Q: What is the target, and where does the binder sit?

A: It is a cupin domain-containing protein from Comamonas. An 84-residue minibinder lies across a site made of a short helix, strands and loops. All structures and outcomes here come from a prediction model, with nothing measured in an assay.

Q: These are the starting sequences.

Target: MEETELNQSQDFIEAAAVPLRTKPSKYPKIFAQRMTGRDKQPIGYLLGITHFGVKLTTIHPGSISALHHQHTLQDDLIYVLEGEFTHYTGTQKHIFKSGMRAGFRAGGQAYHLRNFSESDATYIEIGNRIDGHAVIYLEDDLVALMDADGKWSFEQKNGQPY

Binder: QRLYAIDTSGFTPDQRGMYRLANVFLNRAERQGSLGSETEEEIVREYKRFFYRNLGQPDDNDYDDEEEEEAFRIFRQALRVALQ

Modelled complex:
């Protein structure tokens, strides 16, 4: 029974037992320092899904979902499961609560979420997987690019490495 | 779904996750016929692309370089079972 449980289509919420990361982000250090207080469980791969990812994300009080960013080729959808977020798009902000959702199409405005509440907040994130995708950070001198092996690398906006 | 059985005694939770991802890939590769038509090194290269793409966004980097190498070592063990 235990050996096949990971192969069954079950309630993915139980994936929260995945150990927390104890190592810093691979972002250049000045950006990595801002990415604490967030847990992600990439649950789509347990179901064999590779054309798009499905992640459960928990943001602790005071923390952000990501640096303020935009996608070049990937579409994203988020669906808030529990708690409350302040959702930033460009220069505007909105309150997102449980049951609310937003789409972030490729080439659309930069976005991120922030948890100003005193409780954990969670959302499901769905995004497609596509070769040549890049992430551009609106407020930071940072670009993320995929190399030939699909691994992320980081540059300044003028193309210089960190 | 086939389980490409290797010695998992003593695996940490992270290593079990790596093993599960390897099994997902190998089941797909077997159904697509690529295990019989490609060299081991070609299959490993494809798994690396699958592995990195499956991590998602840049800041979703769940593994450091040493953990990535461990994931690929576990994959090679499972692959050898699949190719026997």

Which parts meet?

A: Binder helices 1 and 2 lie against target Y45, L46 and T50. The following loop reaches target W152 and, along with helix 3, brings acidic residues to lysines and arginines. Each variant is compared with the template, the best design so far.

Q: What do R16->Q and R53->Q do to the binder?

A: The prediction is about level, so the template stays. Position 16 has no steady contact either way. In helix 2, Q53 still packs on target R129 and replaces the salt bridge to D131 with a hydrogen bond, suggesting that the charge is dispensable.

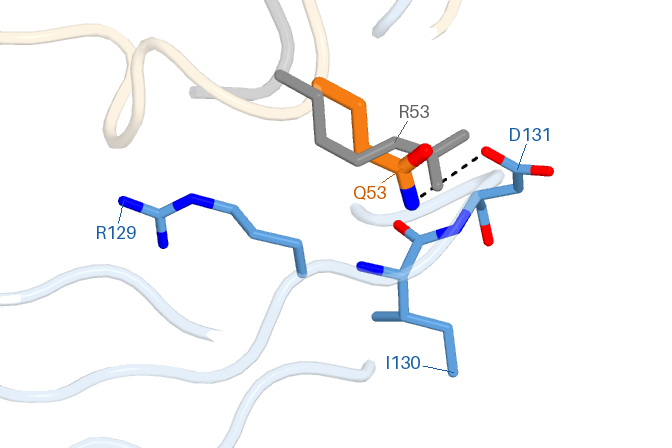
R53->Q beside target R129, I130 and D131, with the old side chain gray, the new one orange and target residues blue. Only one of the repeated predictions is pictured each time, with dashes for its possible hydrogen bonds; a bond that most other predictions lack is treated as absent in the text.

Q: And F50->I with G56->P?

A: Again the prediction hardly moves, and neither is kept. I50 packs on target T50 as phenylalanine does. In the loop, P56 trades a backbone hydrogen bond to target W152 for one to Q74 and packs on K55 and E125, perhaps an even exchange.

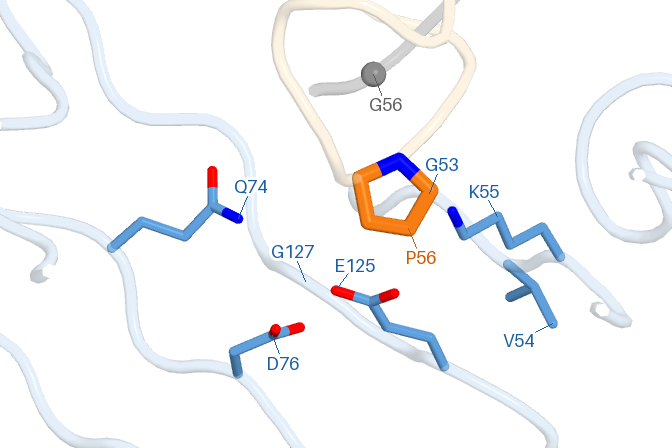
G56->P near target K55, Q74 and E125.

Q: How do P58->I and E68->Y fare?

A: They come out behind in the prediction. Proline packs among target V135, A144, W152 and F154, whereas isoleucine keeps only W152. In helix 3, Y68 gives up salt bridges to target K26 and K151. Either loss could matter.

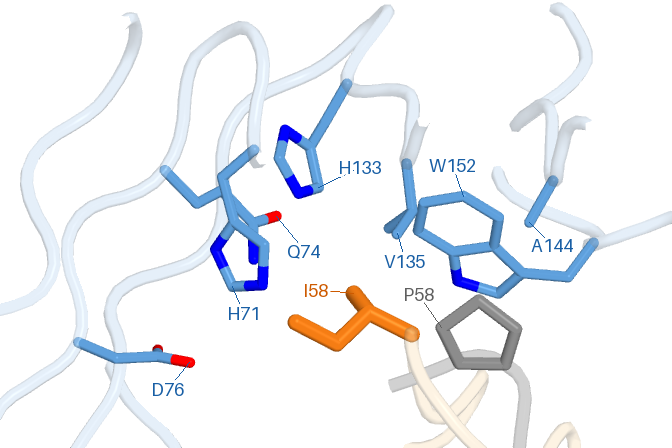
P58->I near target V135, A144 and W152.

Q: What about R49->D and R53->L?

A: This variant falls behind in the prediction, with no reliable placement of the binder. In the template, R49 hydrogen-bonds to the backbone of target A148 and packs on D149, which might repel an aspartate. Leucine cannot offer target D131 the polar partner that arginine or glutamine does.

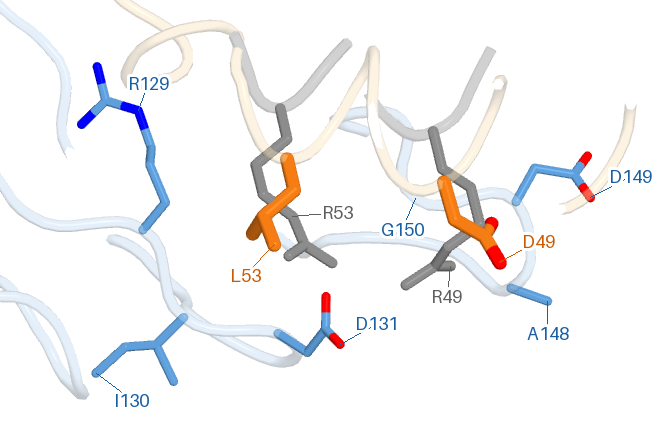
R49->D and R53->L near target R129, D131, A148 and D149.

Q: What happens with L21->N, N54->V and Q57->P?

A: They come out far ahead in the prediction and form the new template. N21 in helix 1 still packs on target Y45. V54 settles against target Y45 and T50, which asparagine only grazes, and its backbone bonds to R129. P57 exchanges a hydrogen bond to target D76 for packing on V135 and W152. Better nonpolar contact is a plausible reason, though no mutation can be singled out.

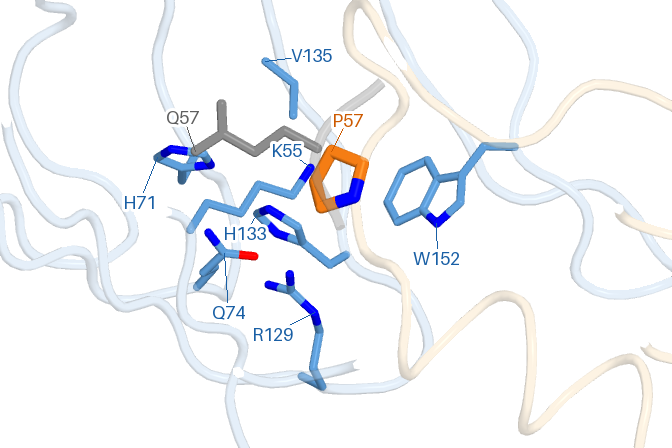
Q57->P near target H133, V135 and W152.

Q: What of P58->V and E68->D?

A: The prediction puts them far behind and finds no trustworthy pose. Valine may fit poorly against target W152 and F154, and the shorter aspartate may not reach K26 and K151.

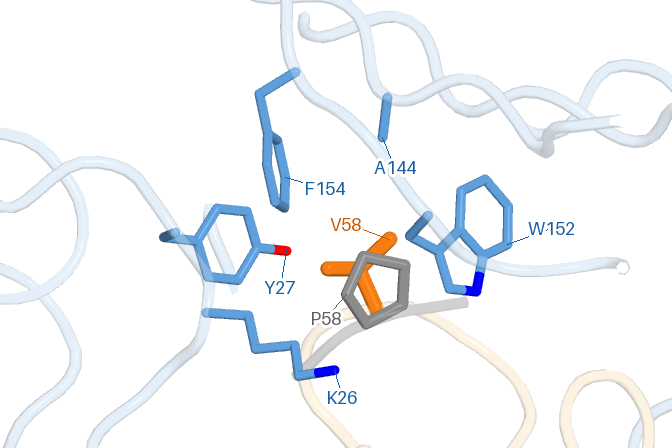
P58->V near target A144, W152 and F154.

Q: And D14->L, R16->Q and N21->D, in helix 1?

A: That variant comes out behind in the prediction. D21 adds a hydrogen bond to target Y45, and position 16 still makes no steady contact. L14 loses the salt bridge to target R21, a possible cost.

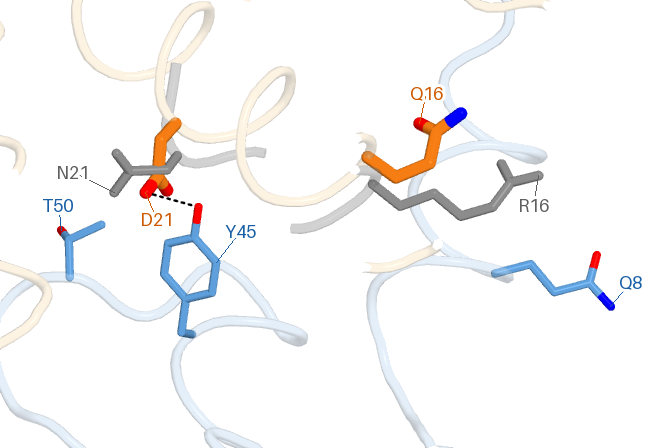
N21->D and R16->Q, with target Q8, Y45 and T50.

Q: How about G17->T and G56->I?

A: They land far behind in the prediction, without a dependable pose. Binder G17 skims target Y45 and L46, and G56 bonds to W152 through its backbone. Branched side chains may crowd these places or strain the backbone.

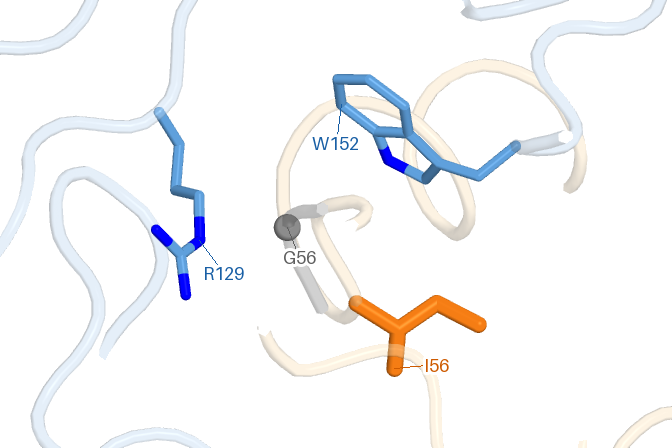
G56->I near target R129 and W152, with the variant laid onto the template's pose.

Q: Where do P13->R and D65->L end up?

A: Behind in the prediction. R13 in helix 1 gains packing on target P19 and L46 and a hydrogen bond to the P19 backbone. L65 in helix 3 loses the salt bridge to target K151, which may outweigh those gains.

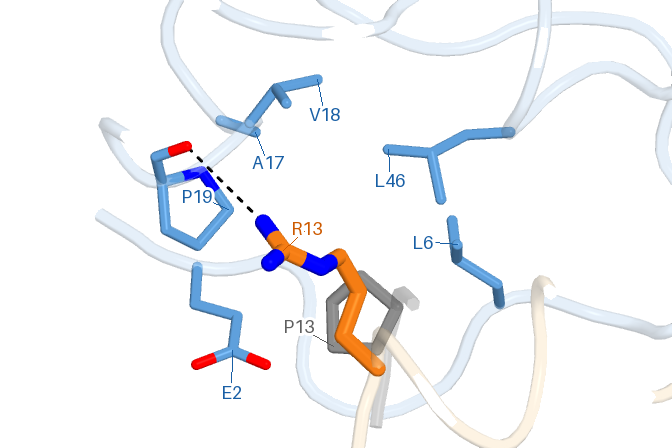
P13->R near target P19 and L46.

Q: What do P13->A, R16->Q and Y52->D give?

A: A variant that comes out behind in the prediction. Positions 13 and 16 contribute little contact before or after. In helix 2, D52 adds a hydrogen bond to the backbone of target W152 but leaves G150, while binder R53 loses packing on target I130 and D131. The tyrosine ring may suit this surface better.

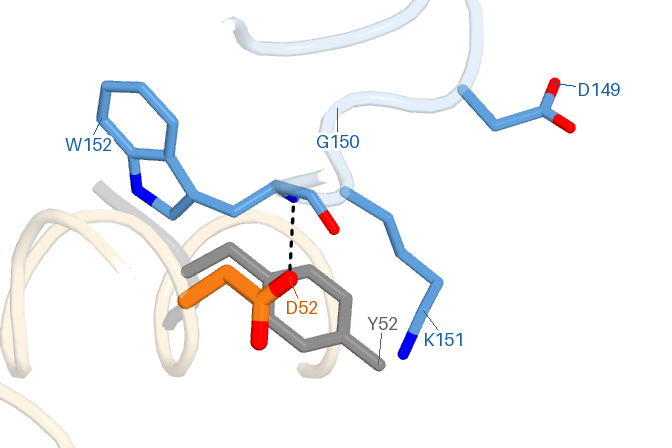
Y52->D beside target G150, K151 and W152.

Q: And P58->E with E67->H?

A: The prediction places them behind. E58 leaves the nonpolar patch around target W152 and sits near D76 and E125, where like charges probably repel. H67 in helix 3 also loses a salt bridge to target R21.

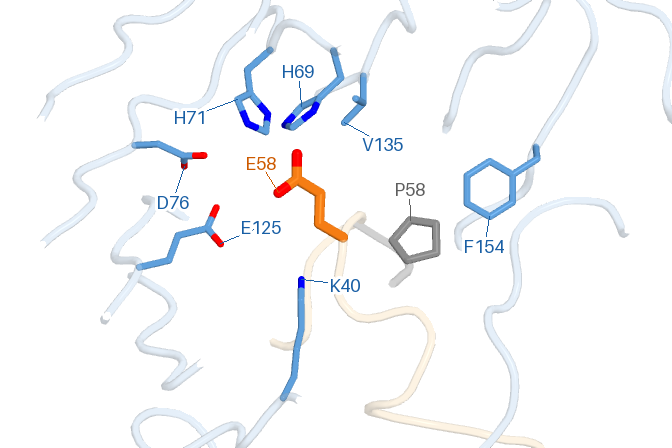
P58->E near target K40, D76 and E125.

Q: How do L3->D and L55->V do?

A: They come out ahead in the prediction, and both enter the template. Position 3 makes no steady contact. V55 in helix 2 keeps leucine's packing on target Y45 and its backbone bond to R129. Elsewhere, binder N21 gains a hydrogen bond to the target Y45 backbone and binder D60 a salt bridge to target K55, but other contacts go, leaving the cause unclear.

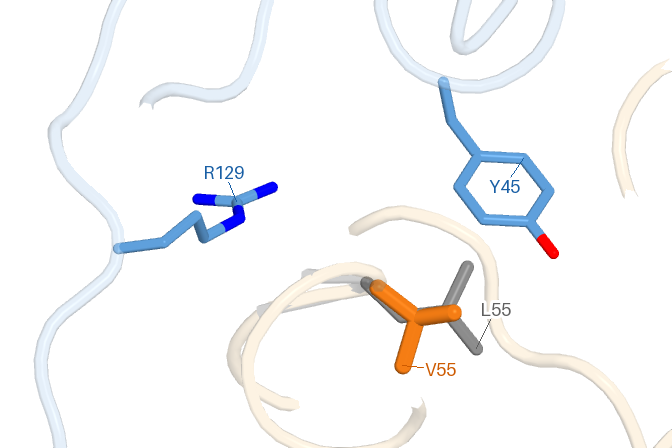
L55->V beside target Y45 and R129.

Q: What about D62->V alone?

A: It moves ahead in the prediction and is carried forward. This loop residue keeps its backbone bond to target R21 and switches from packing on K26 to packing on R21, K40 and P42. Valine probably suits the proline ring and the carbon stems of those basic side chains.

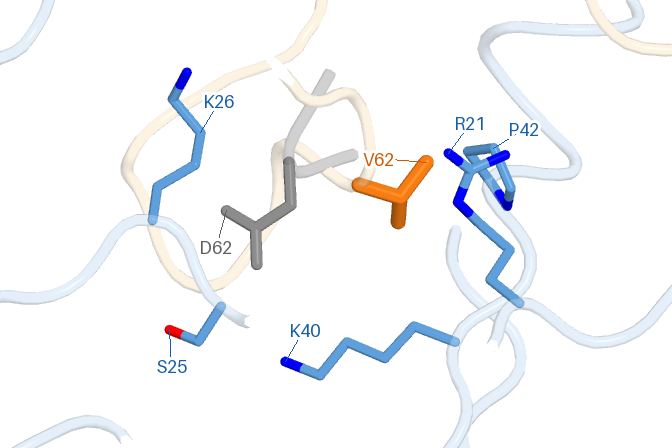
D62->V among target R21, K26, K40 and P42.

Q: And T8->K, V54->W and V55->E?

A: Together they come out far behind in the prediction, and the binder shifts. K8, in a loop, picks up target E3. W54 still packs on target Y45 and T50, but E55 leaves Y45, and both lose their backbone bonds to R129. Bulk and charge may fit badly here.

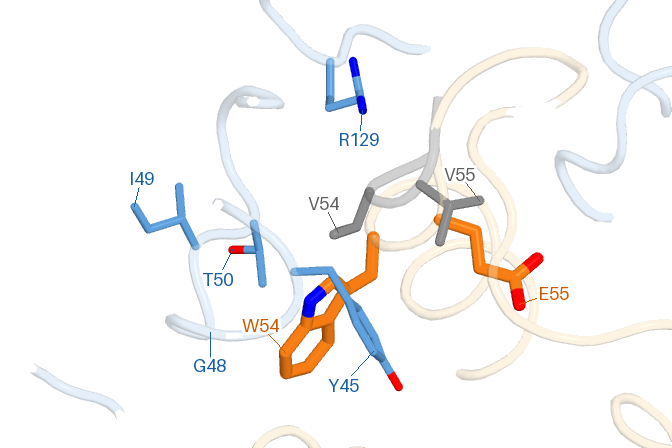
V54->W and V55->E near target Y45, T50 and R129.

Q: What follows from M18->P and R28->K?

A: The variant drops far behind in the prediction. P18 largely loses methionine's packing on target Y45 and may distort helix 1. K28 fails to keep arginine's hydrogen bond to target T50.

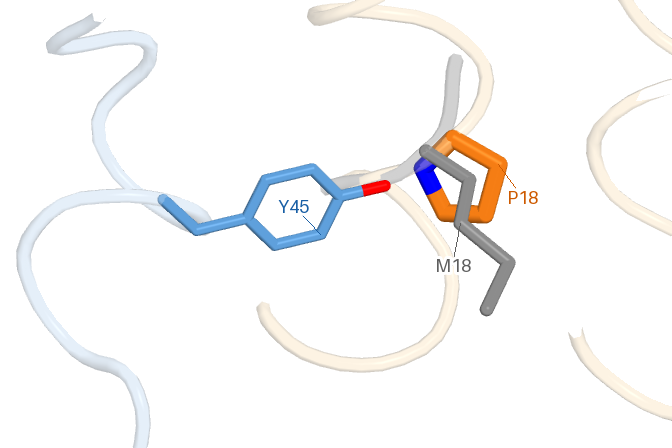
M18->P beside target Y45.

Q: How about F50->N and G56->E?

A: They come out far behind in the prediction. N50 only brushes target T50, where phenylalanine and isoleucine both pack. E56 loses the backbone bond to target W152 without the replacement contacts that proline finds. Both losses may contribute.

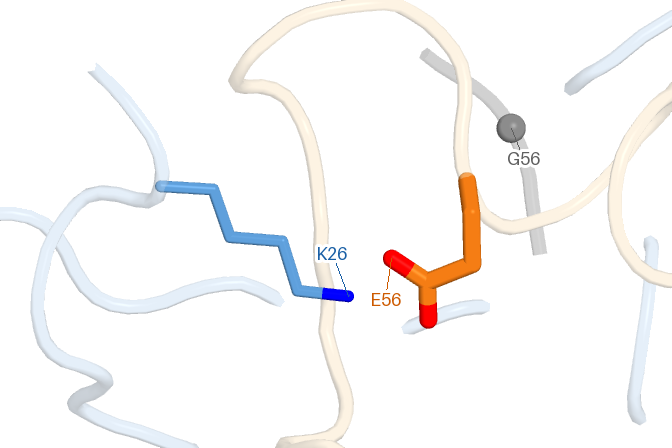
G56->E near target K26, with the template laid onto the variant's pose.

Q: And P13->M, Y52->H and D60->H?

A: The prediction leaves them behind. M13 gains packing on target A17, V18 and L46, while H52 loses the backbone bond to W152. In the loop, H60 hydrogen-bonds to target K55, Q74, E125 and R129, but gives up salt bridges to K55 and R129, which may be worth more.

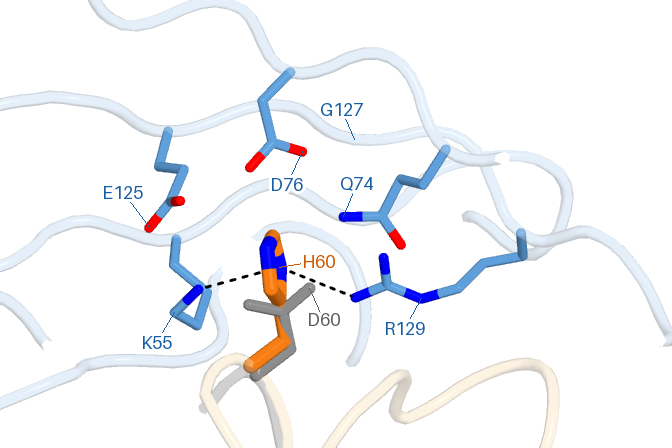
D60->H among target K55, Q74, E125 and R129.

Q: Which design is best overall?

A: The template carrying L3->D, L21->N, N54->V, L55->V, Q57->P and D62->V. It comes out far ahead of the start in the prediction, with a confidently modelled interface.

Its sequence: QRDYAIDTSGFTPDQRGMYRNANVFLNRAERQGSLGSETEEEIVREYKRFFYRVVGPPDDNVYDDEEEEEAFRIFRQALRVALQ

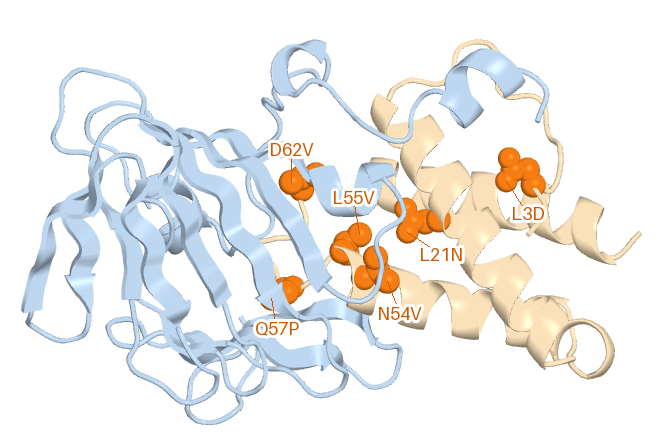
The final complex, with the target pale blue, the binder pale orange and side chains that differ from the start as orange spheres.

Q: What does this target want from a binder?

A: The predictions favor compact nonpolar side chains: valines at binder 54 and 55 against target Y45, prolines at 57 and 58 against the W152 patch, and valine at 62 beside target P42. Only the last is tested alone.

Around these, they favor keeping binder M18 on target Y45, R28 and a nonpolar residue 50 on target T50, Y52 along target G150 and K151, and a polar residue 53 facing target D131. Acidic binder residues at 14, 59, 60, 64, 65, 67 and 68 complement the target's lysines and arginines.

They disfavor variants that replace P58, put bulk at 54 with charge at 55, place isoleucine or glutamate at 56, or trade the acidic residues' salt bridges for new contacts, though each of these comes with other mutations.